Side-chain changes in a nanobody against an N-acetyltransferase domain-containing protein

The site on this N-acetyltransferase domain-containing protein posed a problem of mixed chemistry. Nonpolar side chains from helices, strands and loops lay among arginines, glutamates and exposed backbone, so a binder had to cover greasy surface without leaving buried polar groups unpaired. A series of variants of a 126-residue nanobody was compared against it. All structures and differences in binding came from computed interfaces, and none was measured.

Target sequence: MPTTPPLTLTDGQIVLREWTDADVPAMTALFDEPAVAYRTPLASPFDEAAARAYLTMIRRTRADGTRLHLAITENGGAPLGEVLLGLVQGALGYAVGAAHRGQGLASRATRLLTGHAHAVLGLPRVILQIEPDNAASTAVARAAGFRLTDEPPETVRSNGRTHTLLTWAHDAPPVRMYP

Starting nanobody: EVQLVESGGGLVQAGGSLRLFCAASGFDVGFNVMAWLRQAPGKRREWVADIDIYGSTYYADSVKDRFTISRDNAKNTVSLQMNSLKPEDTAIYFCARVYEGPWGHPRLDKDAVDYWGQGTQVTVSS

Computed backbone of the complex, before any changes:
Amino acid sequence: MPTTPPLTLTDGQIVLREWTDADVPAMTALFDEPAVAYRTPLASPFDEAAARAYLTMIRRTRADGTRLHLAITENGGAPLGEVLLGLVQGALGYAVGAAHRGQGLASRATRLLTGHAHAVLGLPRVILQIEPDNAASTAVARAAGFRLTDEPPETVRSNGRTHTLLTWAHDAPPVRMYP
Amino acid sequence: EVQLVESGGGLVQAGGSLRLFCAASGFDVGFNVMAWLRQAPGKRREWVADIDIYGSTYYADSVKDRFTISRDNAKNTVSLQMNSLKPEDTAIYFCARVYEGPWGHPRLDKDAVDYWGQGTQVTVSS
């Protein structure tokens, strides 16, 4: 039976792992928050039904190879947030739970998944799309080695609000060969 | 190859109802942002409704509470139920796949539409 093995990534200080059914209570606690509703299209309120629907979407897009969603943990245990990658466009997103912000989790998770995207998934470019007034996400992009591009701003809608997004990019490092 | 084919347009009296269908091939409607837009004669294209990968819907103020966007993942179709139709709803209606942000939410700028259908005419007579 050919299956994709569960993905686990680590930098020694965090572990990114796939979501499970046991995580549903943690997802509701992490994502049912005004800052998440303001910046993301996640359901608001993000109740248990929303979390189960979200997990269903995560699994189906994982199986299709179109999206990858990983829980951010310290050691594989309790989720502290999420980092995700849309594989068609190389677009990365994240959300760190309110109690866990300010500890470098987002920048570490972003660096770790970006490295996986380049080295394992073969993506030449990973992008972040960030509202100009989102200083925390701008700081994460800089800390993770992304650069602001000259791409035109893009407009998206979620949760009754229109967002203007600037595109930040991280390009795969060149391969160096010496004869 | 990606294709979008609209159907269900026609002539209807004001106050009537009509249901549009969009058959998709080459991709799954359930995992993409899908939208309906319309263009009346001599006017710019107008965003009518969209549905994101989470199932959340949006409607333009002009159609809110009268139109319902939905999708049927088993048949790979998107529908627009249009009730209480008015003459100002007269337009060519287009099904579209829309580029998405990293979280799967719809992009709204004029370059956001990835693929268009050919459109289906809706004419509402008074």

Residues are numbered sequentially along each chain, not by an antibody scheme. Every change was in the binder, and each step was compared with the parent sequence, the best design up to that point. In the starting model, the binder's CDR1 and CDR2 loops met a target helix bearing M57 and R60. CDR3 set W103 among target residues including P41, L42, L84 and Y94, then ran along the target strand from E154 to S158.

The first step was H105→E, at a CDR3 histidine that lay against target P41, V156 and S158. The variant came out far ahead in the prediction and became the parent sequence. The glutamate kept the contacts with P41 and V156 but not S158. A negative charge may have suited the neighborhood of target R157, although no new salt bridge appeared to account for the gain.

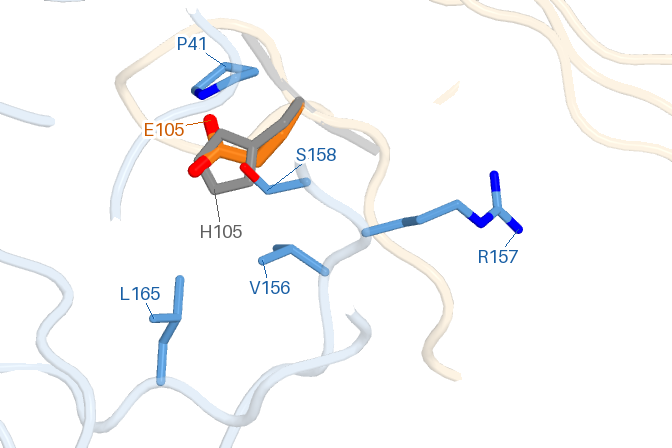
H105→E near target P41, V156, R157 and S158, with the old side chain in gray, the new one in orange and target residues in blue. In every panel, a dashed line is a polar contact in that particular model; the text counts only contacts that most of the models share.

The second step combined Y58→F + G101→L + P102→I. The tyrosine had rested on target R157, the glycine had grazed target Q129, and the proline had touched Q129 while its backbone hydrogen-bonded to target R67. The prediction put this variant far behind, and it could not be placed reliably on the target. Larger side chains may have distorted the glycine-proline segment leading into binder W103, but the changes were not separated.

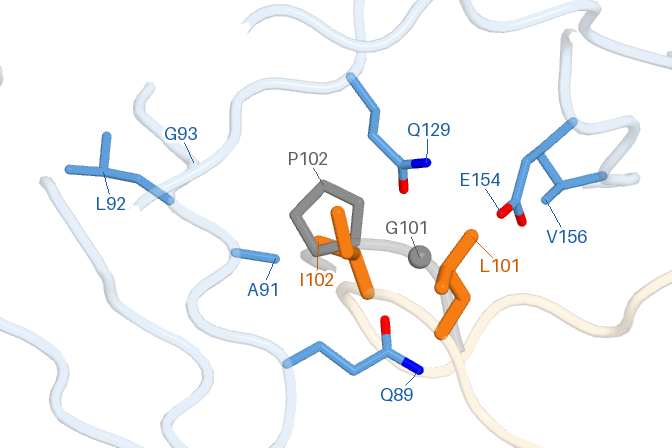
P102→I and G101→L with target Q89, A91, Q129 and V156.

Next came Y54→F + E100→L + R107→H. Binder Y54 had contacted target P41, L42 and the target's own Y54. Binder E100 had formed a salt bridge with target R67 and a backbone hydrogen bond to target Q89, while binder R107 had paired with target E154. This combination came out far behind, with no dependable binding geometry. Removing both charge pairs along with the tyrosine hydroxyl plausibly left too little polar anchoring.

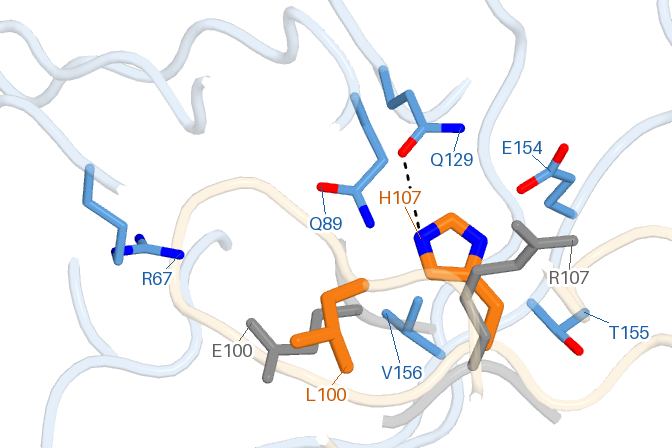
R107→H and E100→L with target R67, Q89 and E154.

In F31→A + P106→H + R107→L, the phenylalanine had covered target M57 and R60, the proline had leaned on target R157 and bonded to it backbone to backbone, and the arginine had bridged to target E154. The result fell far behind in the prediction. The alanine met target R60, T61 and D64, and binder D28 reached R60, but the histidine only brushed the strand and the leucine lay against target V156. Loss of the backbone bond and the salt bridge was a likely cost.

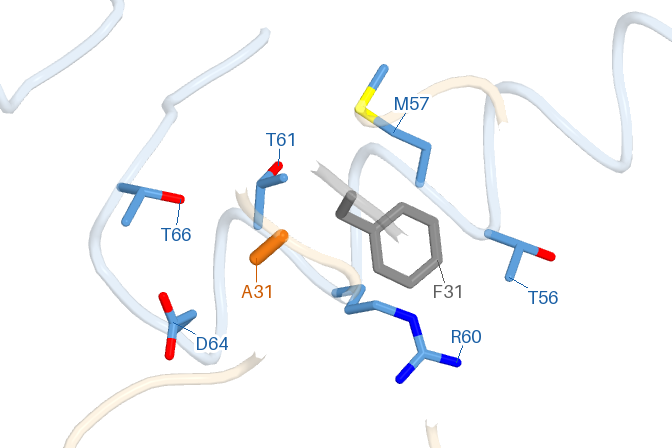
F31→A with target M57, R60, T61 and D64.

The fifth step, F31→L + R107→K, again replaced the ring on target M57 and R60 and the arginine paired with target E154. It came out ahead, and both changes were carried forward. The leucine lay along target R60, T61 and D64, while binder Y54 picked up M57. The lysine kept the salt bridge and added a hydrogen bond to target Q89. Either a better fit on the helix or the added polar contact could have been responsible.

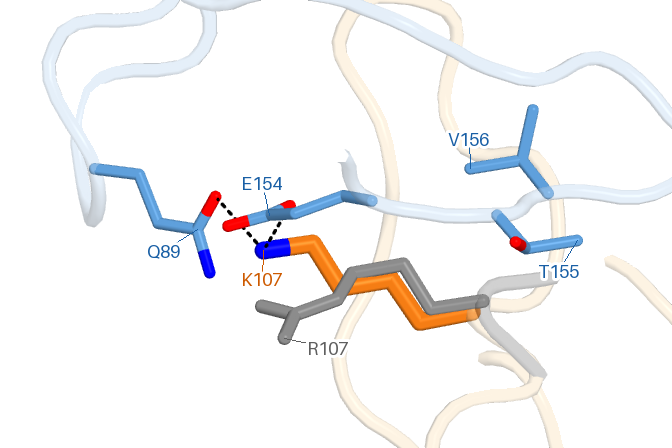
R107→K with target Q89, E154, T155 and V156.

P102→W was tested alone, at the proline that touched target Q129 and made a backbone hydrogen bond to target R67. It landed far behind the parent sequence, and the model found no convincing arrangement of the complex. The indole was probably too bulky for the position, or the loop depended on the backbone restraint of proline.

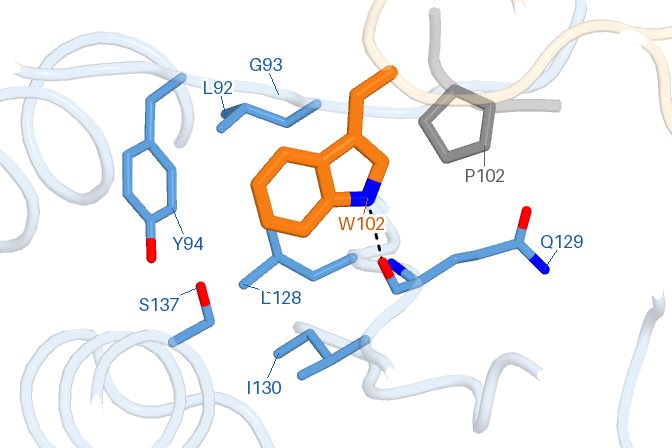
P102→W with target L92, G93, Y94 and Q129.

G30→E + K107→R altered a CDR1 glycine with no consistent target contact and the lysine that engaged target Q89 and E154. In the prediction, the pair came out behind. The glutamate formed a salt bridge with target R60 and the arginine held E154, but the Q89 bond disappeared and binder P106 no longer rested on target R157. The new charge pair was apparently not enough in this background.

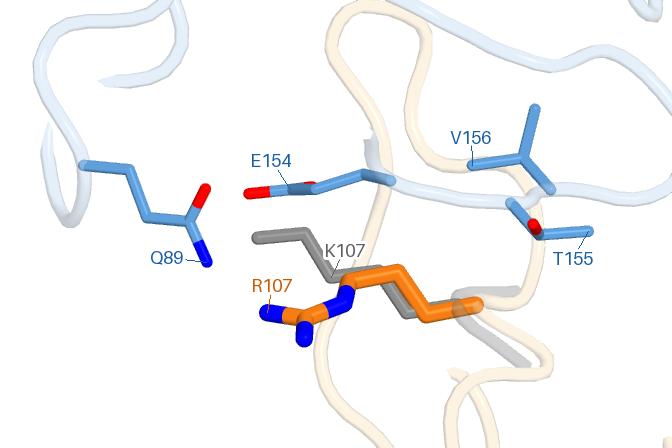
K107→R with target Q89, E154, T155 and V156.

The eighth step was Y54→F + P102→G + K107→R. The tyrosine had sat against target P41, L42, Y54 and M57, the proline against target R67 and Q129, and the lysine against target Q89 and E154. The variant came out far behind and had no trustworthy modelled position. Glycine may have made CDR3 too flexible, although the lost hydroxyl and the arginine could also have contributed.

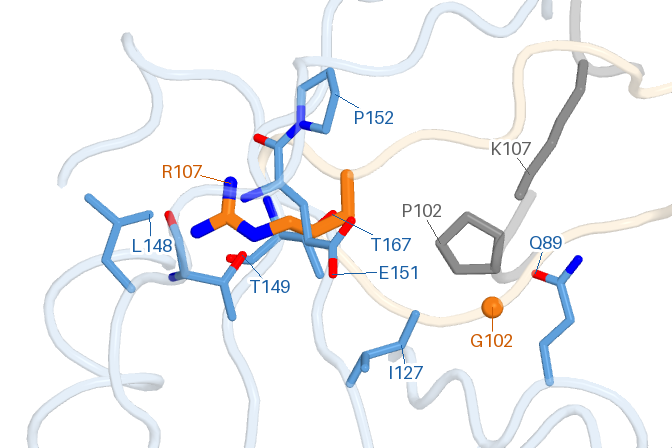
K107→R and P102→G, laid onto the parent sequence's pose, with target Q89, I127, L148 and E151.

L108→V shortened a CDR3 residue that lay across target T155, V156 and R157 and shared a backbone hydrogen bond with T155. It came out about level in the prediction, so the parent sequence was retained. Valine reproduced those contacts, while binder Y54 lost touch with target L42. The smaller side chain seemed sufficient to cover this stretch of strand.

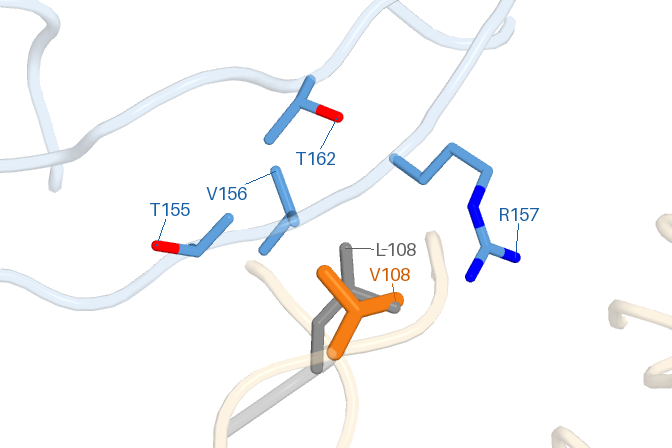
L108→V with target T155, V156 and R157.

The tenth step joined G30→E + K107→R + L108→V, at the free glycine, the lysine on target Q89 and E154, and the leucine on target T155 to R157. Together they came out ahead and defined the new parent sequence. The glutamate paired with target R60, the arginine paired with E154, and the valine held the strand, although binder Y54 and P106 lost their packing against target L42 and R157, respectively. Only the valine distinguished this variant from that of the seventh step, so its benefit depended on context. Its β-branched side chain may have favored an extended backbone, but the contacts did not explain the dependence.

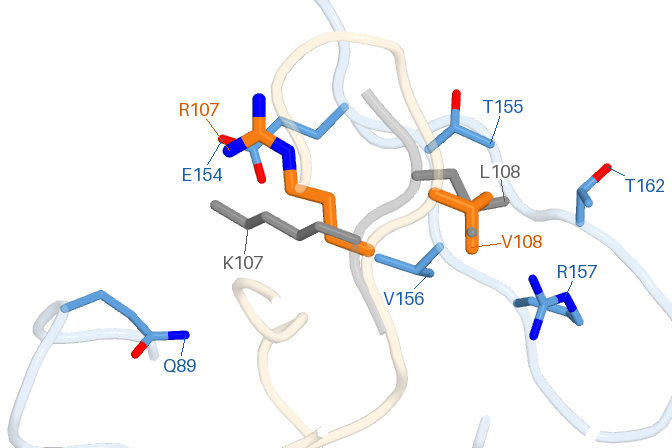
L108→V and K107→R with target E154, T155, V156 and R157.

L31→F + P102→V + V108→L followed. The leucine had touched target R60 and D64, the proline target R67, Q129 and L165, and the valine target T155 to R157. The prediction left this variant far behind. The phenylalanine returned to target M57 and R60, and the new leucine kept the strand contacts. Binder V102 retained the R67 bond but moved against target L84, A91, L92 and G93. Binder D109 lost its hydrogen bond to T155, and binder E30 and Y54 lost packing on the helix, suggesting a wider shift that no single change could be blamed for.

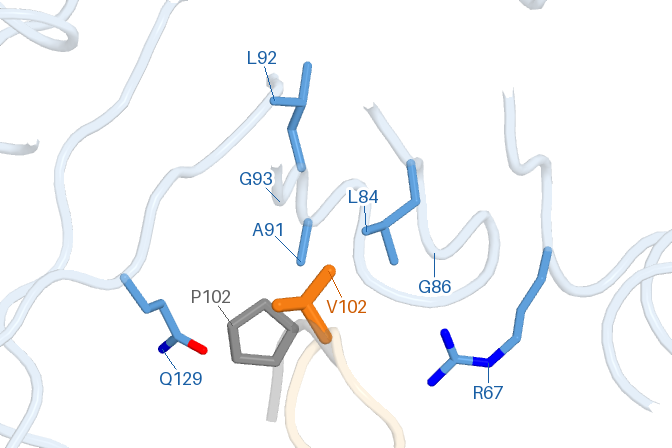
P102→V with target R67, L84, A91, L92 and G93.

P106→E replaced the proline whose backbone bonded to that of target R157. This single change came out far behind. The glutamate nevertheless kept that bond, lay against R157 and formed a salt bridge with it, so the contacts did not explain the result. One possibility was that another acid was poorly accommodated beside binder E105, facing an arginine already paired with binder D50.

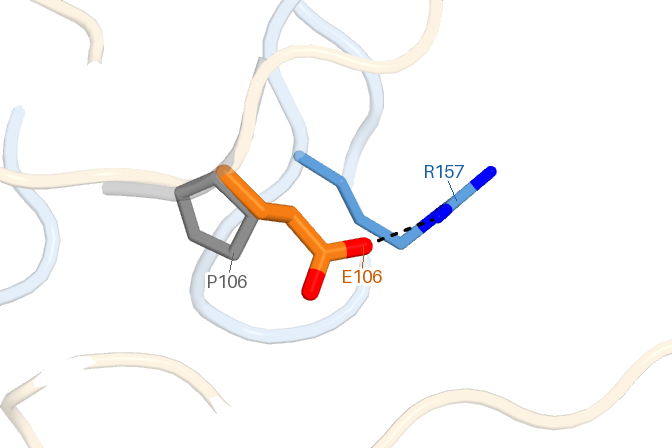
P106→E with target R157.

P106→T + V108→L changed the same proline, bonded to target R157, and the valine spanning target T155 to R157. The variant came out behind in the prediction. Both backbone bonds survived, and binder L31 and Y54 gained contact with target T61 and L42, respectively. However, binder R107 lost its packing against target E154, and binder D109 moved near that like charge. Repulsion there may have outweighed the gains.

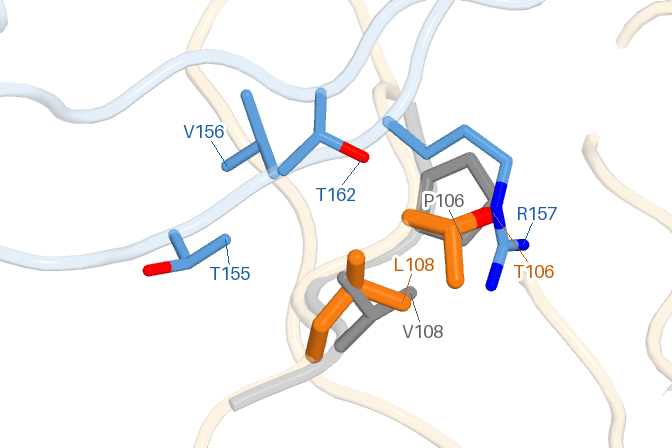
V108→L and P106→T with target T155, V156 and R157.

In D50→T + Y54→W + G101→E, the aspartate had formed a salt bridge with target R157, the tyrosine had met target P41, Y54 and M57, and the glycine had skimmed target R67, Q129 and V156. The set fell far behind, and its placement on the target was uncertain. A lost charge pair and added bulk at two interface positions were all plausible causes.

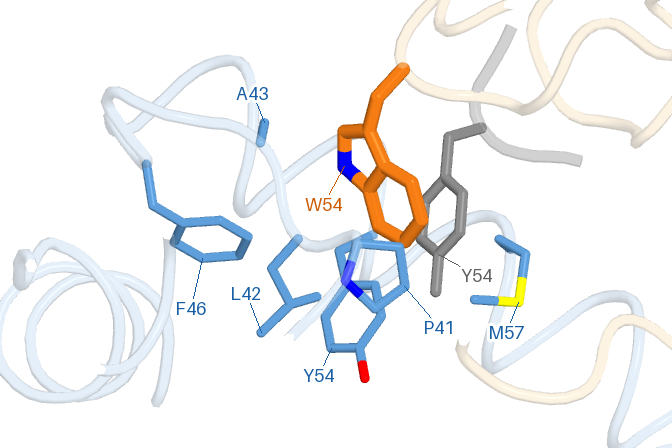
Binder Y54→W with target P41, L42, Y54 and M57.

I53→F + P106→I involved the CDR2 isoleucine on target M57 and the proline bonded to target R157. The prediction placed the pair far behind. Each new residue kept its predecessor's contact, and binder Y54 and P102 gained nonpolar contacts with target L42, L84 and A91. Binder E30, L31 and Y54, however, lost packing against target R60, D64 and M57, respectively. The larger ring may have pushed the binder off the helix, though its effect was not isolated.

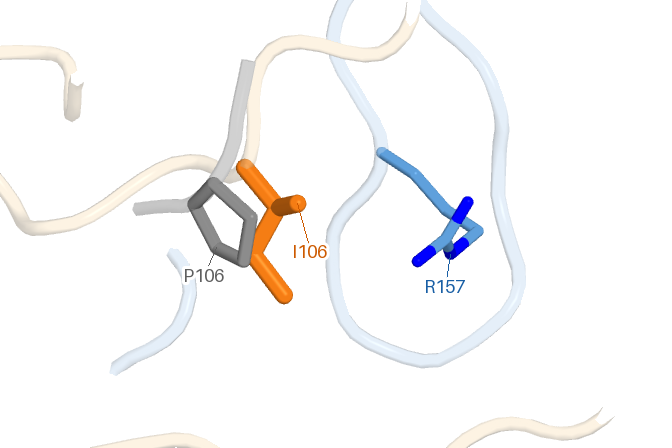
P106→I with target R157.

E100→M + P106→T replaced the glutamate paired with target R67 and the proline bonded to target R157. It came out roughly even with the parent sequence, which was kept. The methionine made only glancing contact with target R67 and Q89, and the threonine preserved the backbone bond. Binder Y54, P102 and E105 gained contact with target L42, A91 and S158, respectively, perhaps offsetting the lost salt bridge. Neither replaced residue appeared indispensable.

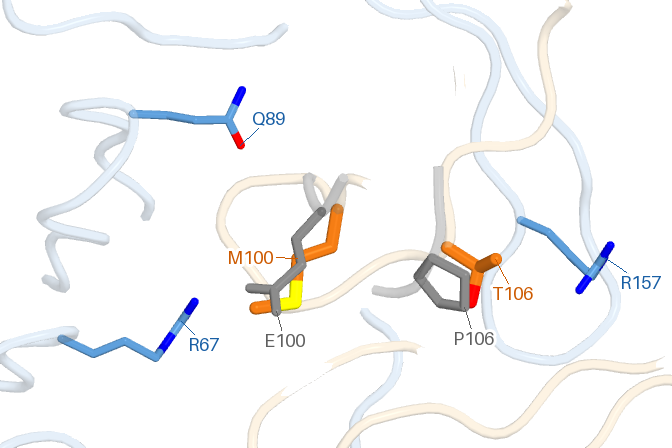
P106→T and E100→M with target R67, Q89 and R157.

The best design overall came from the tenth step and differed from the start by G30→E + F31→L + H105→E + L108→V. It came out far ahead of the starting nanobody in the prediction, with a confidently modelled interface.

Final nanobody: EVQLVESGGGLVQAGGSLRLFCAASGFDVELNVMAWLRQAPGKRREWVADIDIYGSTYYADSVKDRFTISRDNAKNTVSLQMNSLKPEDTAIYFCARVYEGPWGEPRVDKDAVDYWGQGTQVTVSS

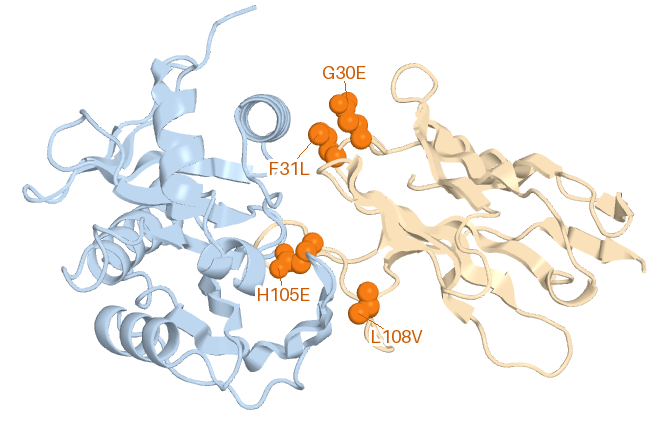
The whole final complex, with the target in pale blue, the binder in pale orange and side chains that differ from the start as orange spheres.

The predictions favored an interface carried mainly by CDR3. Binder W103 occupied the largely nonpolar patch around target P41, L42, L84 and Y94, although it was never varied. Binder positions 106 and 108 paired with the backbone of target R157 and T155, supported by binder D109. The clearest preferences, each isolated by a single change, were glutamate over histidine at binder position 105 and proline over tryptophan at 102. Every leading design had arginine or lysine at 107 facing target E154, and an aliphatic residue at 108, where valine was preferred alongside binder E30 and R107. At the target helix, the favored binder had an acid at 30 facing target R60, leucine at 31, and isoleucine and tyrosine at 53 and 54 against target M57. Binder D50 and Y58 held target R157.

The predictions argued against replacing binder P102, Y54 or G101, or giving up the positive charge at 107, since every such variant fell far behind, although only the proline was tested alone. At binder position 106, proline was the safest choice, threonine was tolerated in one combination, and glutamate was strongly disfavored despite its added salt bridge. Across the series, predicted binding was best when charge pairs and nonpolar packing were combined with an intact CDR3 tip and backbone pairing along the target strand.